The target is a PAS domain-containing protein from Methanosarcinaceae, possibly a single domain of it. Its binding site is a mostly helical surface, bordered by loops, that mixes hydrophobic, small polar and acidic side chains.

Target sequence: MDEKLRNSETHTIENKQAEENSTDVEYRRNLQTDSVDFMSPVIEKIAGYSAREMIEMGSISKSSDLIHPDDLSLVTTGFAHAIDIGFGTLEYRFKHKDGKYRCFADHFTIIKDQDGKPLFSEGIMRDITGIKKEE

Starting nanobody (VHH) sequence: QWQLVESGGGLVQAGGSLRLSCTASGFDSSDYIMGWYRQTAGNEREWVAFIYPNGRTTYADSVKGRFTISRDNAKNTVYLQMNSLKPEDTAVYYCAAPSFYGRDSIHWGQGTPVTVSS

Predicted structure:
Amino acid sequence: MDEKLRNSETHTIENKQAEENSTDVEYRRNLQTDSVDFMSPVIEKIAGYSAREMIEMGSISKSSDLIHPDDLSLVTTGFAHAIDIGFGTLEYRFKHKDGKYRCFADHFTIIKDQDGKPLFSEGIMRDITGIKKEE
Amino acid sequence: QWQLVESGGGLVQAGGSLRLSCTASGFDSSDYIMGWYRQTAGNEREWVAFIYPNGRTTYADSVKGRFTISRDNAKNTVYLQMNSLKPEDTAVYYCAAPSFYGRDSIHWGQGTPVTVSS
């Protein structure tokens, strides 16, 4: 019992430190209002845009110029499928504020109400450009 | 209530052209991704083309260079111009509003059949 509680507290501290030092971007999209409720500030390190700028851009449908043209259809059909099955994993090229593309891995779940209506998408994004280049 | 009504389907000879129309009502289609899917007997619906609010378009490889999606926002209407039609293009064509950030998953029209004879 004491070891389990201590491990839980240690795990919580490690998660906070990892989040502060991580390039993983946590976010929530409101699917009813087509808006972003929050996004981790670390997004600026990987995309060049501040979290505020990303929130103000809104949905992918309104900021599709930032997604590589060859990836738009995959992202669009992939997200529609994810709404049906409750989760998604997508890889796509995102245009960094500097005009160059970065490859993002985006893993998320769909949160639905009691009747199955989609309300939110919650997930993480990670810049995997370095991993793609090494391979 | 969102409604999508397709028109313009029919019978056409190979090499010919058709223009499909999809008129939206109940919402301003210019704010949403709009597109076309098609379905042949015994198969799942296949994506054909999307047009995005910023005007960007995307196409399935099988139709690139032959099909053009466009929109007239004043008429709340999306078009699919289909040129150089092949018998393989025979399908029921569906207007679609993927509710990527909206109400339901994909919002569908009723479908308009297209037959391309050799």

Numbering is sequential along each chain and follows no antibody scheme. All structures and shifts in binding are computed, with no confirmation by measurement.

Initially, the binder's framework W47 and CDR2 F50 rest on target S73 and T77, other CDR2 residues engage target S64, D65 and L72, and CDR3 covers target F79, A80 and I83. Each round changes the binder relative to the baseline, the best design so far, and only improvements carry forward.

In round 1, Y52→T in CDR2 is predicted to be neutral for binding. Tyrosine lies against target S64 and L72 and hydrogen-bonds to T76 and the L72 backbone. Threonine bonds to target D65 instead, in a shifted pose where new CDR1 contacts may offset the losses.

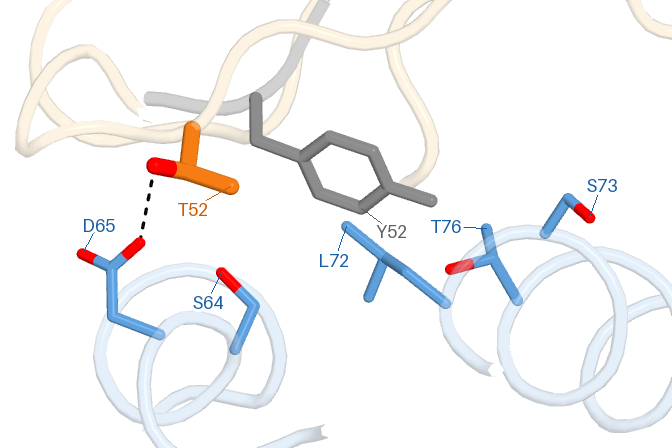
Y52→T near target S64, D65, L72 and T76, with the old side chain gray, the new one orange and target residues blue. In every panel, a dashed line is a polar contact in that particular model; the text goes by what most predictions agree on, which may be fewer bonds.

The T58→W change in CDR2 greatly hurts predicted binding. Threonine sits against target L72, and the variant cannot be placed reliably, suggesting too little room for an indole ring.

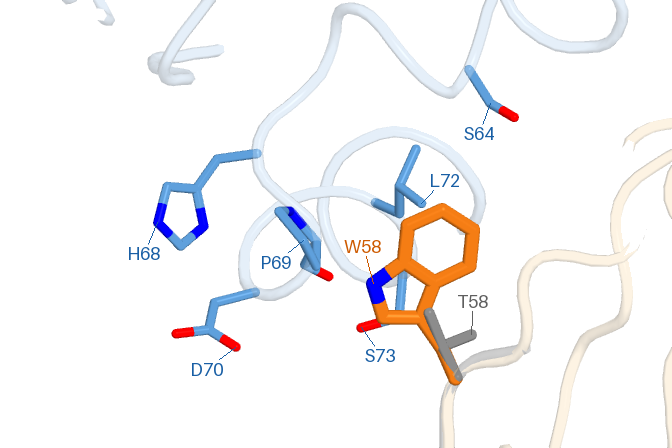
T58→W overlaid on the earlier pose, near target P69, L72 and S73.

There is reason to expect that N54→H in CDR2 makes binding weaker. Asparagine hydrogen-bonds to target S64 and D65. The variant's pose is uncertain, but the bulkier ring probably cannot reproduce the amide's geometry.

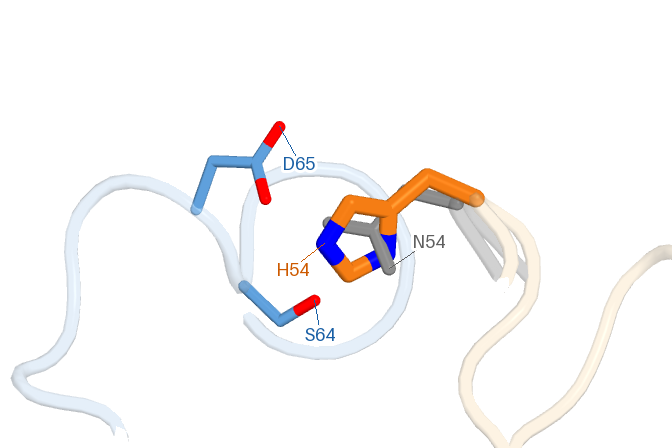
N54→H overlaid on the earlier pose, beside target S64 and D65.

I106→Y in CDR3 is modelled as strongly unfavorable for binding. Isoleucine meets the small target A80, where a longer, polar-tipped ring may not fit. No dependable pose emerges.

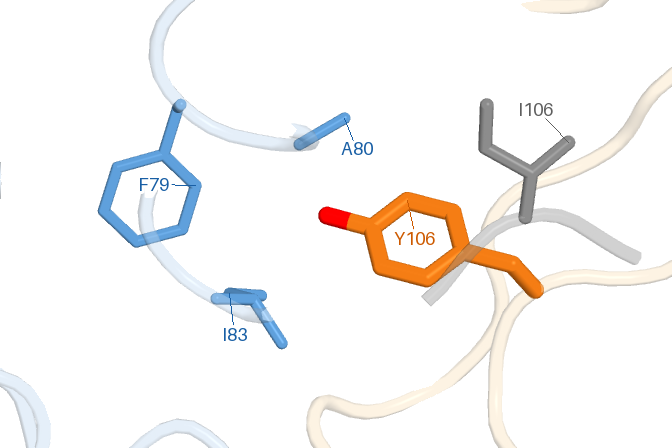
I106→Y overlaid on the earlier pose, near target F79, A80 and I83.

The R103→E change in CDR3 is neutral for predicted binding. Arginine only grazes target Q32 and P118, and glutamate holds no lasting contact, so charge seems to matter little here.

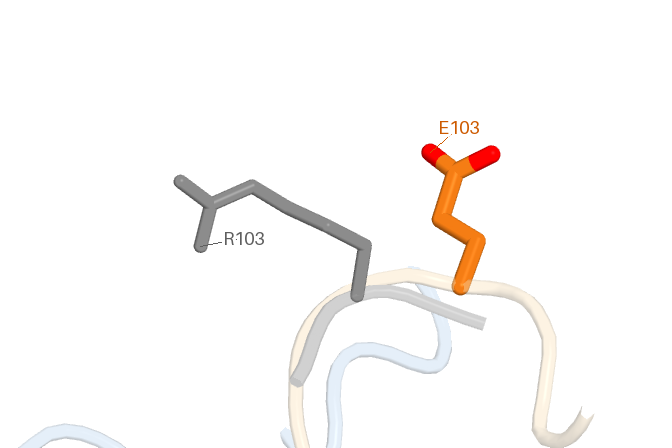
R103→E, with the old binder overlaid on the new pose and no target residue nearby.

S99→G in CDR3 is expected to make binding neither stronger nor weaker. The pose differs, but the residue stays peripheral, brushing target I83 as serine and T89 as glycine.

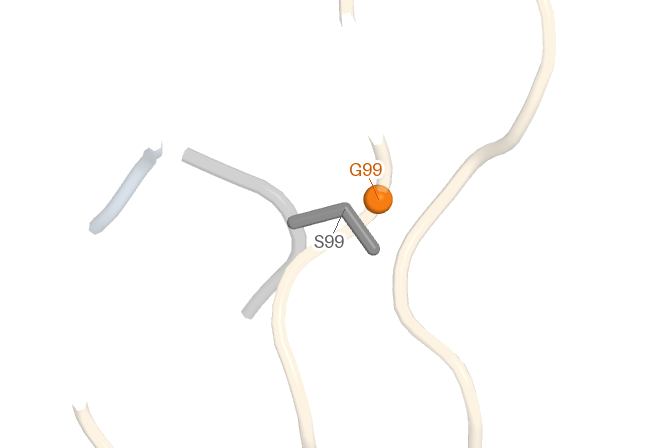
S99→G, with the old binder overlaid on the new pose and no target residue nearby.

In round 7, N54→D is predicted to be strongly unfavorable for binding, and its pose is unresolved. Aspartate lacks the amide's hydrogen-bond donor and would put negative charge beside target D65. Like the histidine result, this suggests a need for a compact, neutral donor.

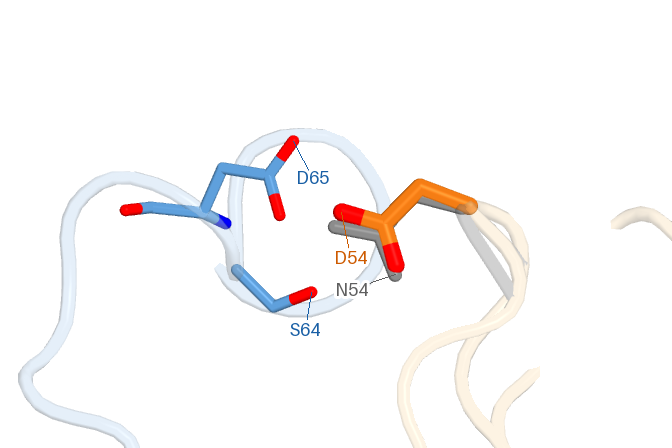
N54→D overlaid on the earlier pose, beside target S64 and D65.

The R56→K change in CDR2 is neutral for computed binding. Arginine forms a salt bridge with target D65 and leans on L72. In a shifted pose, lysine pairs with target E122, which may compensate.

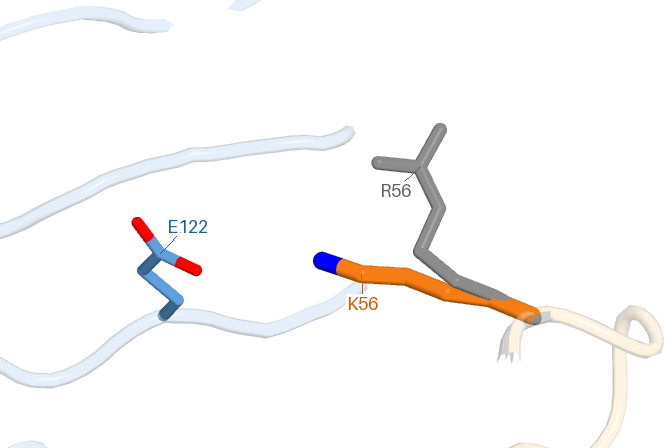
R56→K near target E122, with the old binder overlaid on the new pose.

There is reason to expect that G102→D in CDR3 makes binding much weaker. Glycine skims target L31 and Q32, and the variant has no trustworthy placement. Aspartate may crowd this edge or restrict the binder's loop.

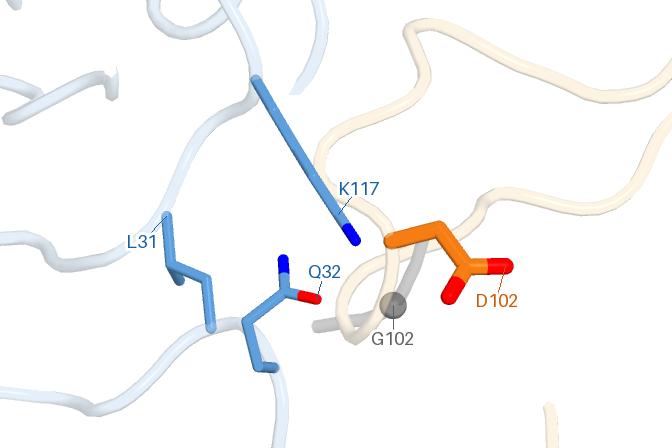
G102→D overlaid on the earlier pose, near target L31, Q32 and K117.

In round 10, Y101→H in CDR3 is predicted to be favorable for binding and enters the baseline. Tyrosine contacts target R29, D34 and S59 through S61, with a hydrogen bond to the I60 backbone. Histidine merely brushes target L31 and Q32, so the contacts do not explain the gain.

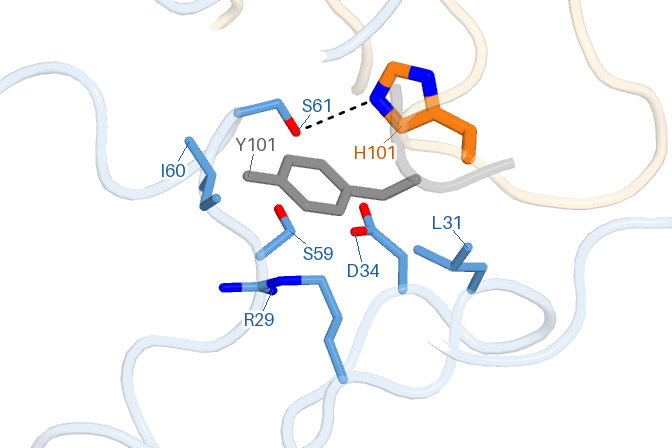
Y101→H among target R29, L31, D34 and S59 through S61.

The F100→W change in CDR3 is neutral for predicted binding. Phenylalanine lies against target I60 and F79, whereas tryptophan reaches L31, F79 and I83, and binder S105 gains a hydrogen bond to the target A80 backbone. The exchange appears roughly even, and F100 stays.

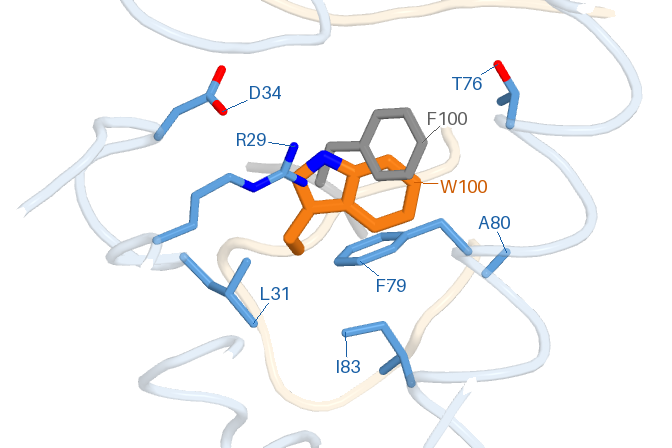
F100→W near target L31, F79, A80 and I83.

Together, D31→R in CDR1 and S105→G in CDR3 are expected to make binding much weaker. In the baseline, aspartate lightly touches target S61 and serine rests on target I83. The variant has no reliable pose, and the loss cannot be assigned to either change.

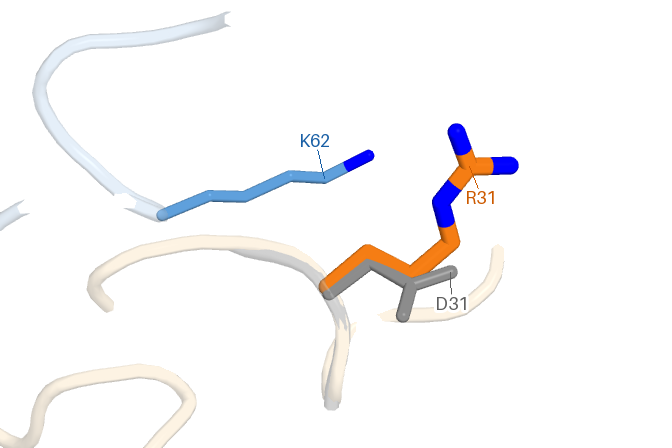
D31→R overlaid on the earlier pose, near target K62.

R56→K, repeated on the H101 baseline, is predicted to be unfavorable for binding. Here arginine bonds to the target I67 backbone as well as engaging D65 and L72. Lysine only grazes target P69 and L72, the pose shifts, and binder T58 loses its L72 contact. With no replacement salt bridge this time, lysine apparently cannot make up for arginine's broad guanidinium group.

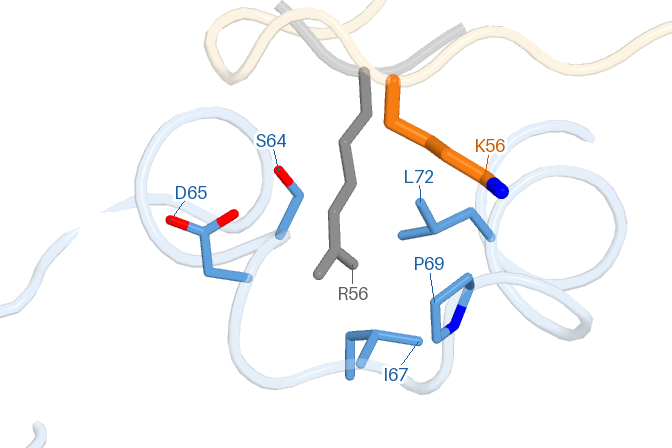
R56→K near target D65, I67, P69 and L72.

In round 14, combining S99→N and S105→G helps predicted binding, and both join the baseline. Both serines give up contact with target I83, and asparagine finds no steady partner. The G105 backbone hydrogen-bonds to target D84, and the binder's H101 backbone to target Q32. Glycine may let the loop approach more closely, although neither change is tested alone.

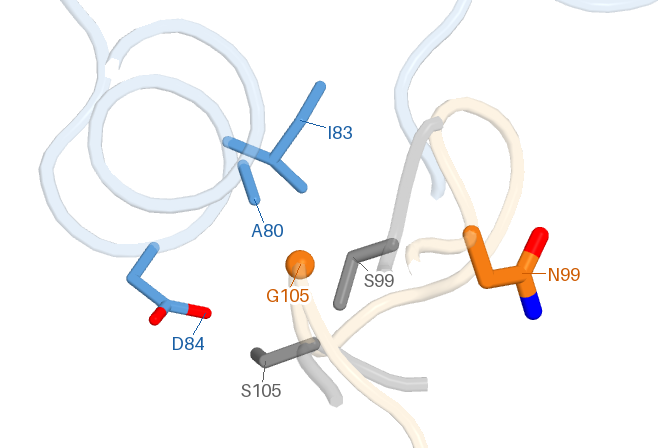
S105→G and S99→N with target A80, I83 and D84, the old binder overlaid on the new pose.

There is reason to expect that D104→Q in CDR3 makes binding weaker. Aspartate sits near the like-charged target D84, while glutamine makes no stable contact. Removing a repulsion should ordinarily help, so the contacts leave this result unexplained.

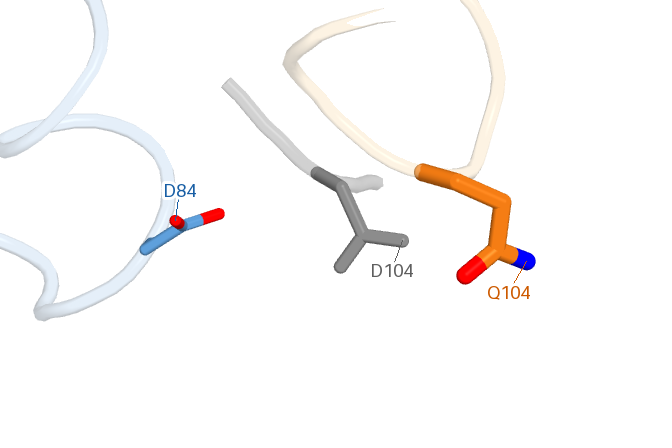
D104→Q near target D84.

Pairing I33→L in CDR1 with R56→K is modelled as strongly unfavorable for binding, with no clear pose. In the baseline, isoleucine meets target T76, and arginine engages target S64, D65, P69 and L72. Both sets of contacts may suffer, but the effects cannot be separated.

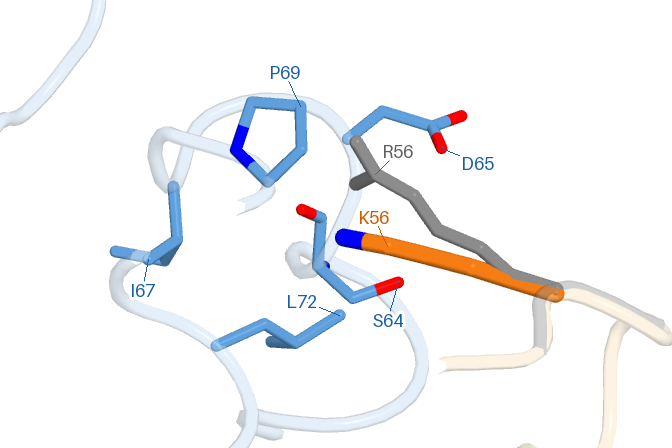
R56→K overlaid on the earlier pose, near target S64, D65, P69 and L72.

The F100→W change, repeated with N99 and G105 present, helps predicted binding and is kept. Phenylalanine covers target F79, A80 and I83. Tryptophan retains F79 and I83 and extends to target L31 and S61. Because this change is neutral in round 11, its benefit probably depends on how the altered CDR3 presents the larger ring.

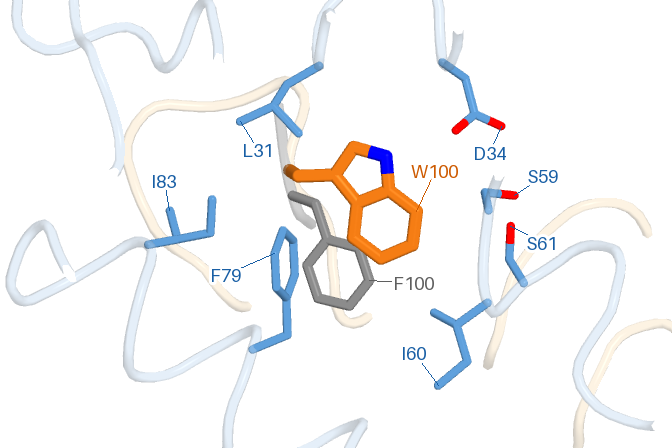
F100→W among target L31, S61, F79 and I83.

R56→Y together with G102→W is expected to make binding much weaker. Tyrosine rests on target P69 and L72 but lacks arginine's D65 salt bridge and S64 backbone bond. Tryptophan only skims target L31 and Q32, where glycine brushed P118. The pose shifts, and binder D104 and G105 lose their contacts with target D84. Lost polar bonds are a plausible cause, though either change could be responsible.

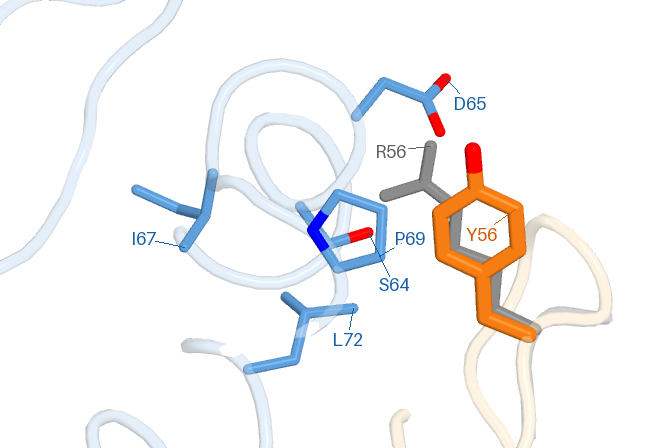
R56→Y near target S64, D65, P69 and L72.

The best design is that of round 17, carrying S99→N, F100→W, Y101→H and S105→G. It ranks far above the start in predicted binding, and its interface is modelled with confidence.

Final sequence: QWQLVESGGGLVQAGGSLRLSCTASGFDSSDYIMGWYRQTAGNEREWVAFIYPNGRTTYADSVKGRFTISRDNAKNTVYLQMNSLKPEDTAVYYCAAPNWHGRDGIHWGQGTPVTVSS

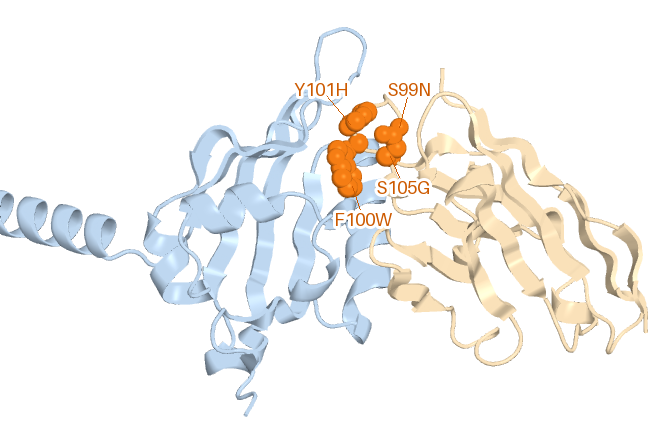
The final complex, with the target pale blue, the binder pale orange and side chains that differ from the start as orange spheres.

For this target, the predictions favor precise polar contacts beside a hydrophobic and aromatic surface. Target S64 and D65 are best served by a neutral amide at binder position 54 and arginine at 56. Binder I33, W47, F50, Y52, P98 and a compact T58 cover the target helix from L72 to T77, although position 52 tolerates threonine.

In CDR3, the predictions favor isoleucine at 106 against target A80, histidine over tyrosine at 101, and tryptophan at 100 against target L31, F79 and I83. The tryptophan's advantage appears alongside N99 and G105, the latter offering its backbone to target D84. Binder G102 and D104 are best retained, while position 103 tolerates charge reversal. The changes to avoid are large aromatics at 58 or 106, aspartate at 54 or 102, histidine at 54, and replacements at 56 that leave it without a salt bridge.